# Side-chain swaps in a nanobody against a bacterial PIN domain protein

The target, a bacterial PIN domain-containing protein or one domain of it: MAASLLLDAHALLWWLVEPEKLSGIAQKAIGDPAAAIFVSAASGWEIATKARLGQLPGAEGLLLNLPSLLQQQGFQPLAVQLHHGVRAGAYPQAHRDPFDRLLAAQAELEGLQLVSIDPALATFPCRLLW

The starting nanobody (VHH): QVQLQESGGGLVQPGSSLRLSCAASGFEIKNKLMHWVRQAPGKGPEWVSIIAAYRNSTNYATSVKGRFSISRDNPSKTLYLQMNSLRPEDSAVYYCARLTYDPDADGGGEGGILYRGQGTQVTVSS

The predicted pose of the binder on its target:
């Protein structure tokens, strides 16, 4: 069965920048031509924020090209809908990172497997891959 | 140690071609996202071209699209920028660049590092 994957910002950045830093499992899953790969608008916001705060020096080219790079990779943008935001806010878990909560909500509600190294996300009702 | 060294610049007439080279040492350029950036006197850096890690996907700034071509030769660890139909506004110092990430620095998948070389001067004038 072909996988339907949602990348967190970290997995997306590594895939675009230096995919050998992904786990072997994640690298194979994202690189599988049968897989449907999604990238949230929330991750675009997260990456742009990191760059603005000086955490991604020299990322201007990456950011300017992010939509075209996703298209060339065959990755599908995933819009953030109101019900994603409501679900993310409603999770009882103590995890406070709003990007992580939103991605977990999108993975749960859209039936996607979330690609993330962060084991703290395993407490959310979404499937993790790493 | 990671180093990048650009070469191939020069003084040329409008309409000419040049090929810039970027020699990498201390890492393999295969499966790395690499950039060309340029900086004209008194201006901020301007992104020129990108080659992505996976499948060598490429893109270009609108000002150079159709005239410039990025490529790499993995065995020689060399990135190239073929510049055709050069114009005076292309005059700048050209840098190649590599961005990396170190997620352990903050536990949240942050912490990029930019490597670039010293640059090579391209001057286009009659």
């Amino acid at each position: 069965m072909a996988a339907s994957l949602l990348l967190d910002a970290h997995a997306l950045l590594w895939w675009l920048v230096e995919p050998e830093k992904l786990s072997g499992i994640a690298q194979k899953a994202i690189g599988d031509p049968a897989a449907a790969i999604f990238v949230s608008a929330a991750s675009g916001w997260e990456i742009a924020t990191k760059a603005r705060l000086g955490q991604l020096p020299g990322a201007e080219g990456l950011l300017l090209n992010l939509p075209s790079l996703l298209q060339q990779q065959g990755f599908q943008p995933l819009a953030v809908q109101l019900h994603h935001g409501v679900r993310a806010g409603a999770y009882p878990q103590a995890h406070r990172d709003p990007f992580d909560r939103l991605l977990a909500a999108q993975a749960e509600l859209e039936g996607l497997q979330l690609v993330s190294i962060d084991p703290a996300l395993a407490t959310f009702p979404c499937r993790l891959l790493w | 140690q990671v180093q990048l060294q650009e070469s191939g610049g020069g003084l040329v007439q409008p309409g000419s071609s040049l090929r810039l080279s970027c020699a990498a040492s201390g890492f393999e350029i295969k499966n790395k996202l690499m950039h060309w950036v340029r900086q004209a006197p008194g201006k901020g850096p301007e992104w020129v071209s990108i080659i992505a890690a996976y499948r060598n996907s490429t893109n270009y700034a609108t000002s150079v699209k159709g005239r410039f071509s990025i490529s790499r030769d993995n065995p020689s660890k060399t990135l190239y920028l073929q510049m055709n139909s050069l114009r005076p506004e292309d005059s700048a110092v050209y840098y190649c660049a590599r961005l990396t990430y170190d997620p352990d620095a903050d536990g949240g998948g942050e912490g990029g590092i930019l490597y670039r070389g010293q640059g090579t001067q391209v001057t286009v004038s009659s």

In the starting model, CDR1 lay against target L16 to E20, CDR2 reached the target helix carrying N65 to Q73, and CDR3 covered target H10, W14 and the Q55 to A59 loop. Numbering is sequential along each chain, not an antibody scheme. All structures and binding effects here, however plausible, were computed rather than measured.

## Round 1: Y54K

Binder Y54 in CDR2 rested against target W15 and Q73, with a backbone hydrogen bond to the latter. Applied to this binder, Y54K was predicted to benefit binding, and the variant became the working design.

Lysine kept that bond and the W15 contact while reaching target P19. Neighboring binder R55 gained hydrogen bonds to the backbone of target G31 and Q73, so a slimmer side chain may have let the loop settle.

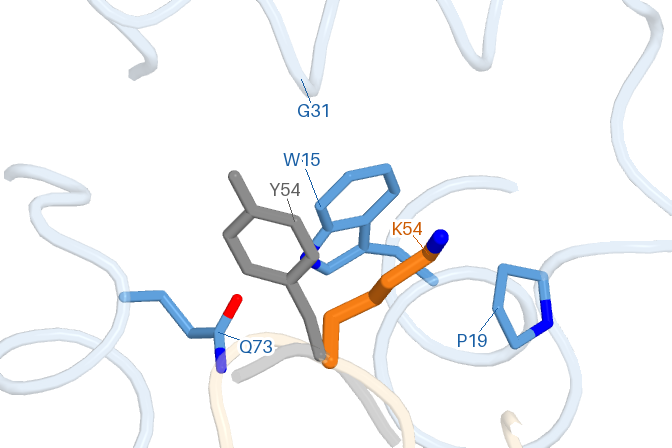
Y54K, with the old side chain gray, the new one orange, and target W15, P19, G31 and Q73 blue. Only one of the repeated predictions is pictured each time, with dashes for its possible hydrogen bonds; the text follows the consensus of the predictions, so the two can differ.

## Round 2: A52Q, T100K and G112L

Binder A52 grazed target L16, L69 and Q73, T100 grazed target V17 and E18, and G112 shared a backbone hydrogen bond with target Q55. Compared with the working design, these swaps produced far looser predicted binding and were dropped.

Q52 bonded to target Q72 and Q73, but K100 sat near the similarly charged target K21, and the backbone bonds to target Q55 and L16 disappeared. Repulsion and crowding could both have contributed.

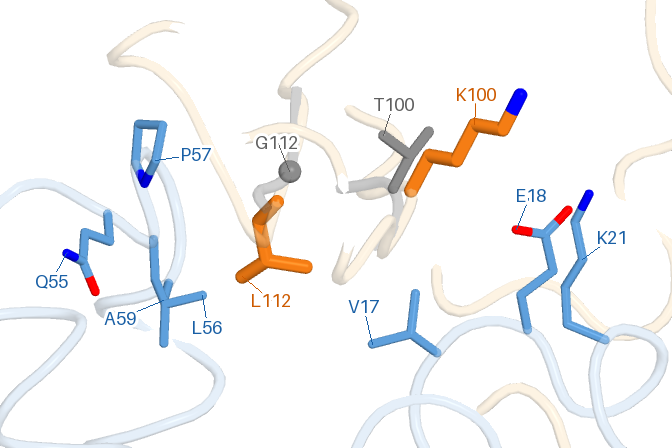
G112L and T100K with target V17, E18, K21, Q55, L56 and A59.

## Round 3: D102E

Binder D102 in CDR3 made only marginal contact with target K21. In a word, the prediction for D102E was neutral, so aspartate stayed.

The longer glutamate formed a salt bridge with K21 but also approached the acidic target E18. Attraction and repulsion may have roughly cancelled.

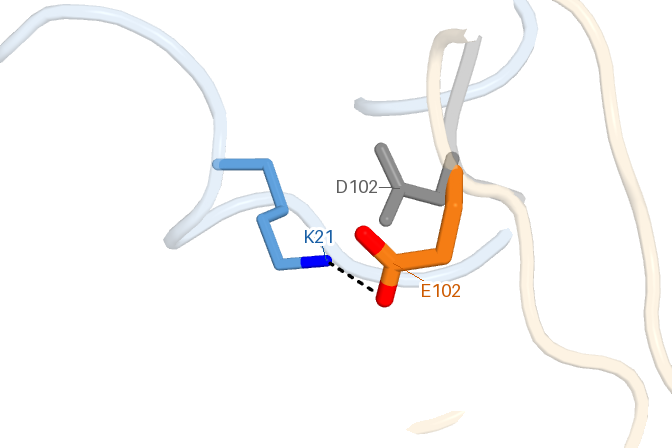
D102E with target K21.

## Round 4: N59H

Binder N59 in CDR2 touched target N65 and hydrogen-bonded to target S68. Predicted binding after N59H: reduced, and the swap was discarded.

Histidine added contacts with target L69 and Q72, yet binder R55 lost its bonds to the target backbone. The ring possibly gained its local contacts by displacing the rest of the loop.

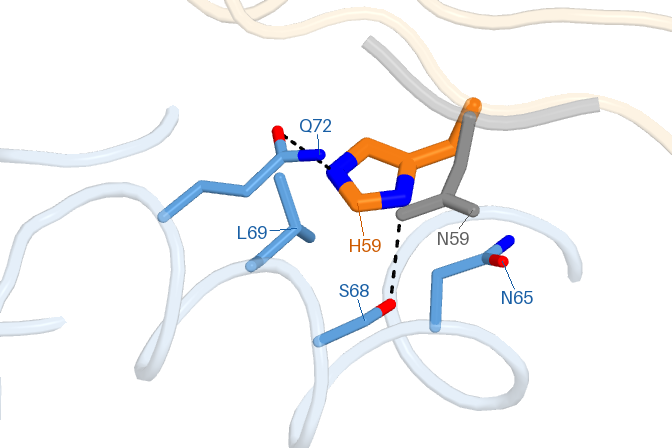
N59H with target N65, S68, L69 and Q72.

## Round 5: N31Y, K32M and L33I

In CDR1, N31 touched target P19, and K32 lay against target E18 while pairing with target E20. Binder L33 sat on target L16 and V17, bonding backbone to backbone with V17. Together, the swaps were predicted to be highly detrimental to binding and were not kept.

The variant could not be placed reliably on the target, so there were no new contacts to interpret. Losing the positive charge and adding a beta-branched side chain beside a backbone bond were both plausible causes.

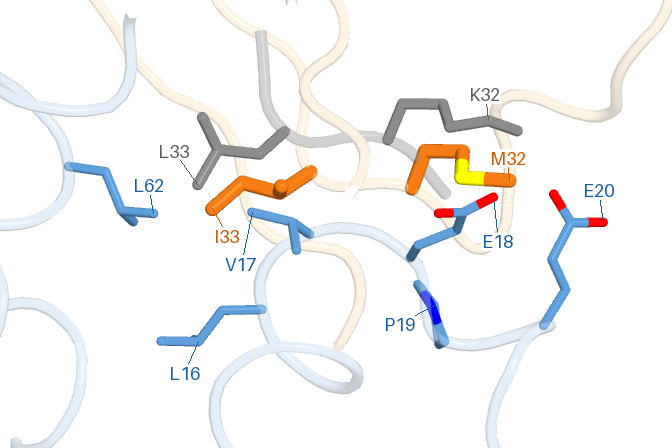
L33I and K32M with target L16 to E20 and L62.

## Round 6: A53G

Binder A53 in CDR2 nestled against target V17 and P19, and its backbone bonded to that of target L16. Relative to the working design, A53G gave looser modelled binding, so alanine remained.

Glycine lost those contacts and only brushed target Q73, while binder K54 let go of target P19. The methyl group probably both filled a small space and steadied the loop.

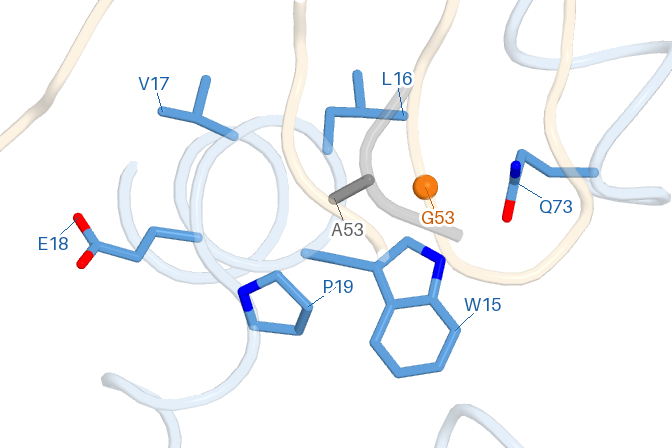
A53G with target W15 to P19 and Q73.

## Round 7: A52V

Binder A52 in CDR2 scarcely reached target L16, L69 and Q73. My one-word summary of the prediction for A52V would be better, and it joined the working design.

Valine settled against both leucines, and binder A53 gained packing with target L16. A modestly larger hydrophobic side chain likely filled a gap that alanine had left open.

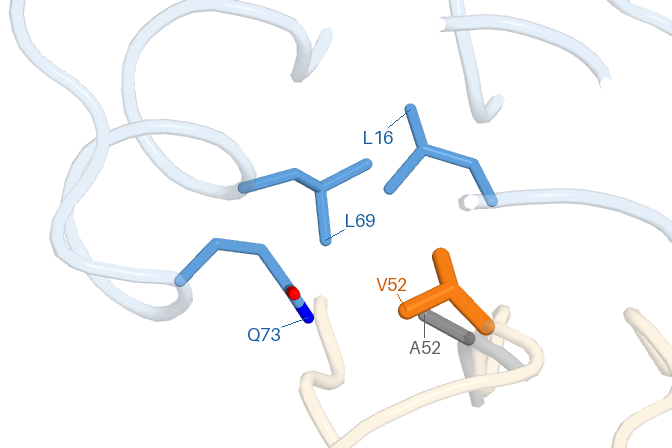
A52V with target L16, L69 and Q73.

## Round 8: A53V, Y101F and P103L

Binder A53 contacted target L16, V17 and P19. In CDR3, Y101 hydrogen-bonded to target H10 amid target L13, W14 and L56, while P103 leaned on H10 and W14. Computed binding after these swaps: sharply reduced, and none was retained.

V53 lost the backbone bond to target L16, and F101, lacking a hydroxyl, lost the bond to H10. L103 kept proline's partners. Either lost bond may have mattered, but this round could not separate them.

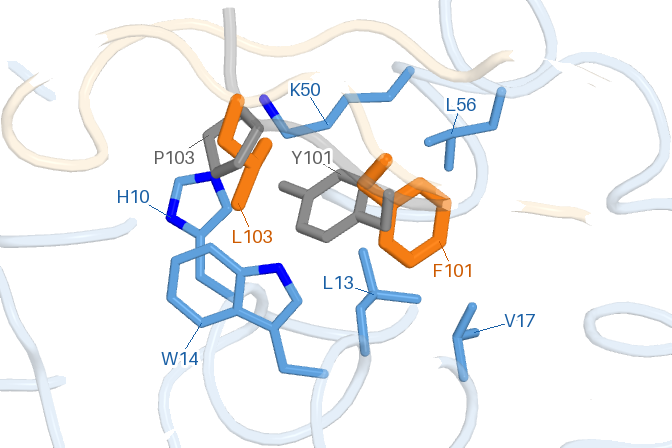
Y101F and P103L with target H10, L13, W14, V17 and L56.

## Round 9: L33D

Binder L33 covered target L16 and V17 and bonded to the V17 backbone. On its own, L33D was predicted to harm binding severely, so leucine stayed.

No trustworthy bound arrangement emerged. Burying a carboxylate against hydrophobic side chains would strip away its water without supplying a partner, a likely reason for the drop.

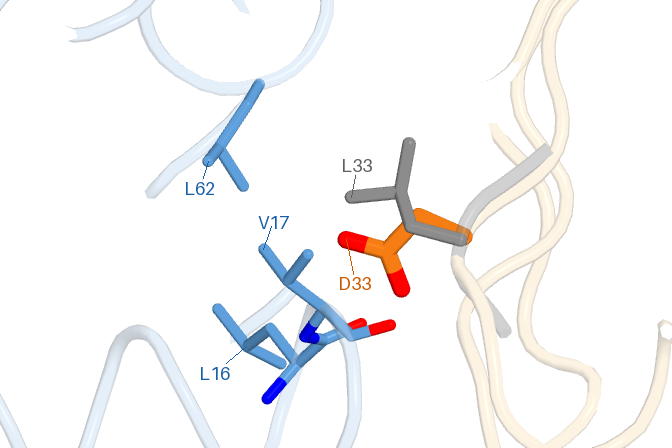
L33D laid onto the earlier design's pose, with target L16, V17 and L62.

## Round 10: K32S, R55Q and P103N

Binder K32 formed a salt bridge with target E20, R55 bonded to the backbone of target G31 and Q73, and P103 touched target H10 and W14. Against the working design, the trio produced weaker predicted binding and was set aside.

That salt bridge and those bonds vanished, and N103 kept only W14. Binder K54 took over the pairing with E20 but left target W15, apparently too little compensation.

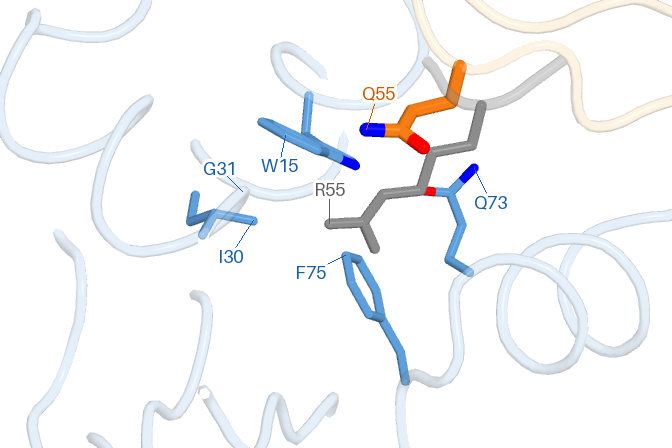
R55Q with target W15, I30, G31, Q73 and F75.

## Round 11: T58Q

Binder T58 in CDR2 hydrogen-bonded through its backbone to target Q72. Summed up in a word, T58Q was neutral in the model, and it was not adopted.

Glutamine made the same bond, which presumably depended little on the side chain.

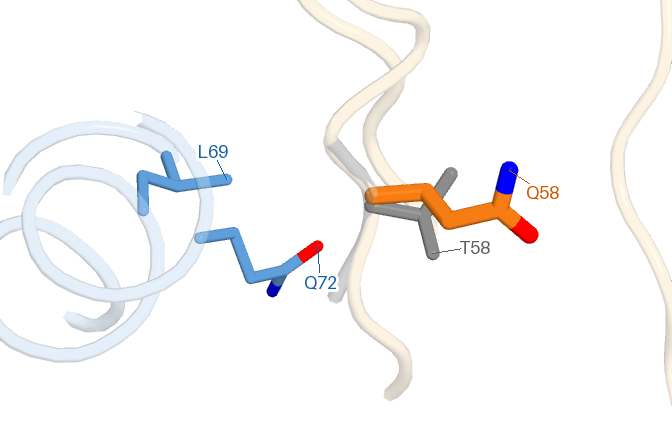
T58Q with target L69 and Q72.

## Round 12: R55H, S57Y and R98Y

Binder R55 held the backbone of target G31 and Q73, and S57 touched target Q72 and bonded to Q73. In CDR3, R98 paired with target E18. Expected binding after the swaps: greatly reduced, leaving the working design unchanged.

H55 found target W15 and still bonded to Q73, while Y57 reached target L69. However, the bonds to the target backbone were gone, and Y98 had no stable partner. The added packing seemingly could not replace the lost polar interactions.

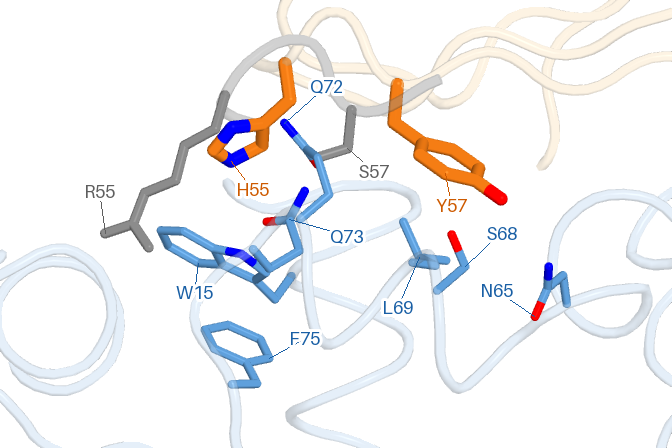
R55H and S57Y with target W15, L69, Q72 and Q73.

## Round 13: R55Q

Binder R55, which lay along target Q73 and bonded to the backbone there and at target G31, was now changed alone. R55Q was predicted to be detrimental to binding, and arginine stayed.

Glutamine merely skimmed target Q72 and Q73, with no contact changes elsewhere. This suggested that arginine's reach and hydrogen-bond donors mattered in their own right.

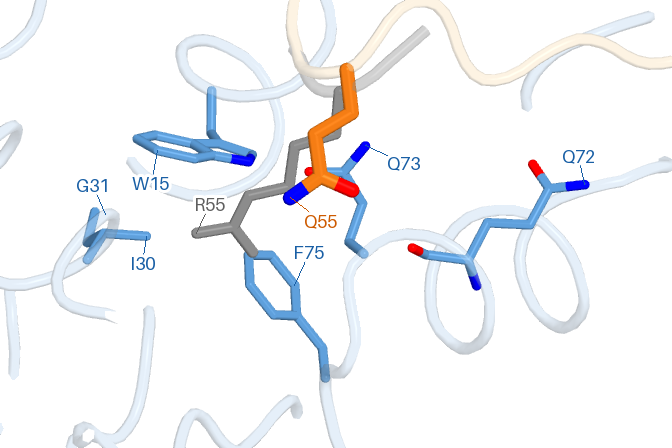
R55Q with target W15, G31, Q72 and Q73.

## Round 14: A53L

Binder A53 fitted against target L16, V17 and P19, with its backbone bonded to L16. Compared with the working design, A53L gave much looser computed binding and was rejected.

Leucine made no lasting contact, and binder L33 lost its backbone bond to target V17. Taken with the glycine result, this pointed to a space about the size of a methyl group.

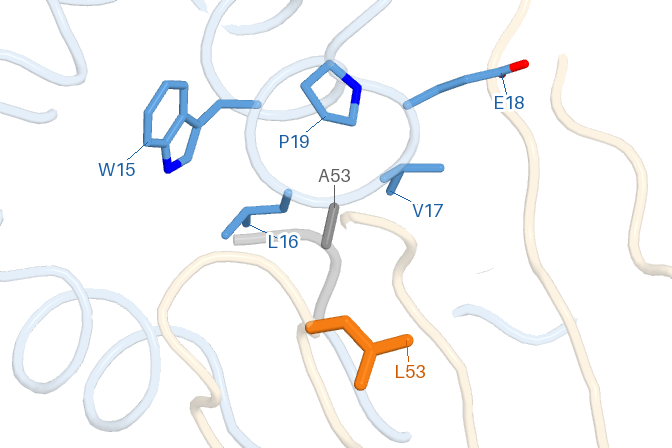
A53L with target W15 to P19.

## Round 15: G108D, E110G and L114E

In CDR3, G108 had no consistent partner, E110 only grazed target Q55, and L114 rested on target P57 and G58. The predicted verdict, in a word, was better, and all three swaps entered the working design.

D108 bonded through its backbone to target Q55, G110 remained marginal, and E114 kept only G58, which binder H35 now touched too. The loop may have shifted favorably, but these contacts neither fully explained the gain nor singled out one swap.

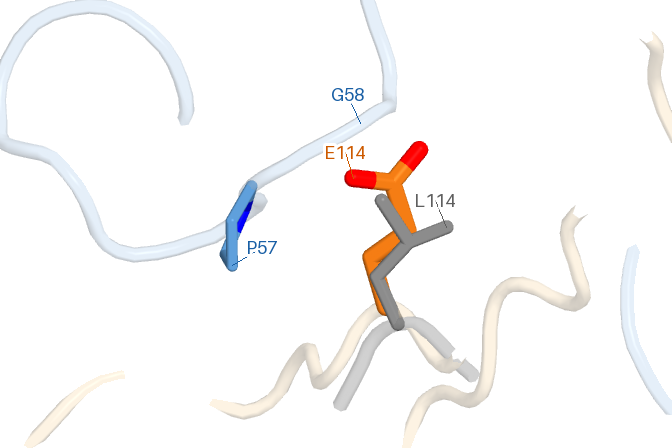
L114E with target P57 and G58.

## Round 16: I113M

Binder I113 in CDR3 lightly brushed target P57. Predicted binding after I113M: essentially unchanged, so isoleucine stayed.

Methionine was just as peripheral, which probably explained the small effect, although binder Y101 lost contact with target V17.

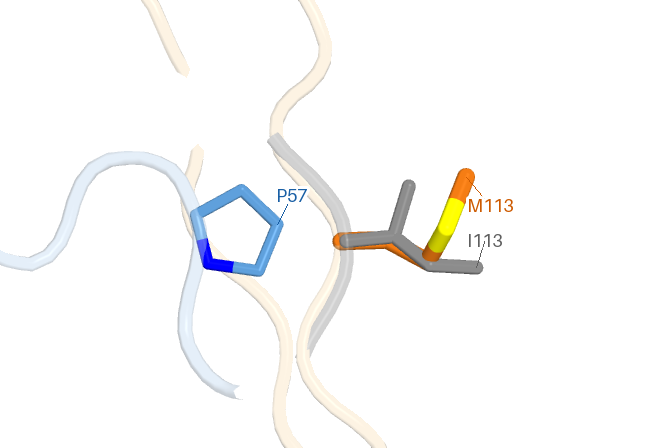
I113M with target P57.

## The design with A52V, Y54K, G108D, E110G and L114E

The round 15 variant ranked best overall and was predicted to bind far better than the start, with a confidently modelled interface.

Its sequence: QVQLQESGGGLVQPGSSLRLSCAASGFEIKNKLMHWVRQAPGKGPEWVSIIVAKRNSTNYATSVKGRFSISRDNPSKTLYLQMNSLRPEDSAVYYCARLTYDPDADGDGGGGIEYRGQGTQVTVSS

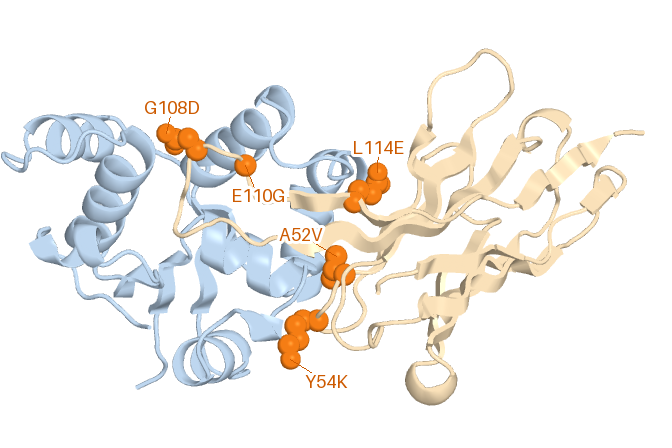
The final complex, with the target pale blue, the binder pale orange, and side chains that differ from the start as orange spheres.

## What this target wants from a binder

The predictions favored closely fitted hydrophobic side chains around target L16 and V17: leucine at binder position 33, valine at 52 and alanine at 53. Beside them, lysine was preferred to tyrosine at 54, and arginine at 55 reached the target backbone where glutamine did not.

The best model also paired binder K32 and R98 with target E20 and E18, and set binder Y101 and P103 against target H10 and W14. These positions were changed only in groups, as were those of the favored D108, G110 and E114, so their individual worth remained uncertain. Binder positions 58, 102 and 113 each tolerated the one swap tried.

The predictions argued against aspartate at binder position 33, shrinking or enlarging A53, histidine at 59, and extra bulk that came at the expense of backbone hydrogen bonds.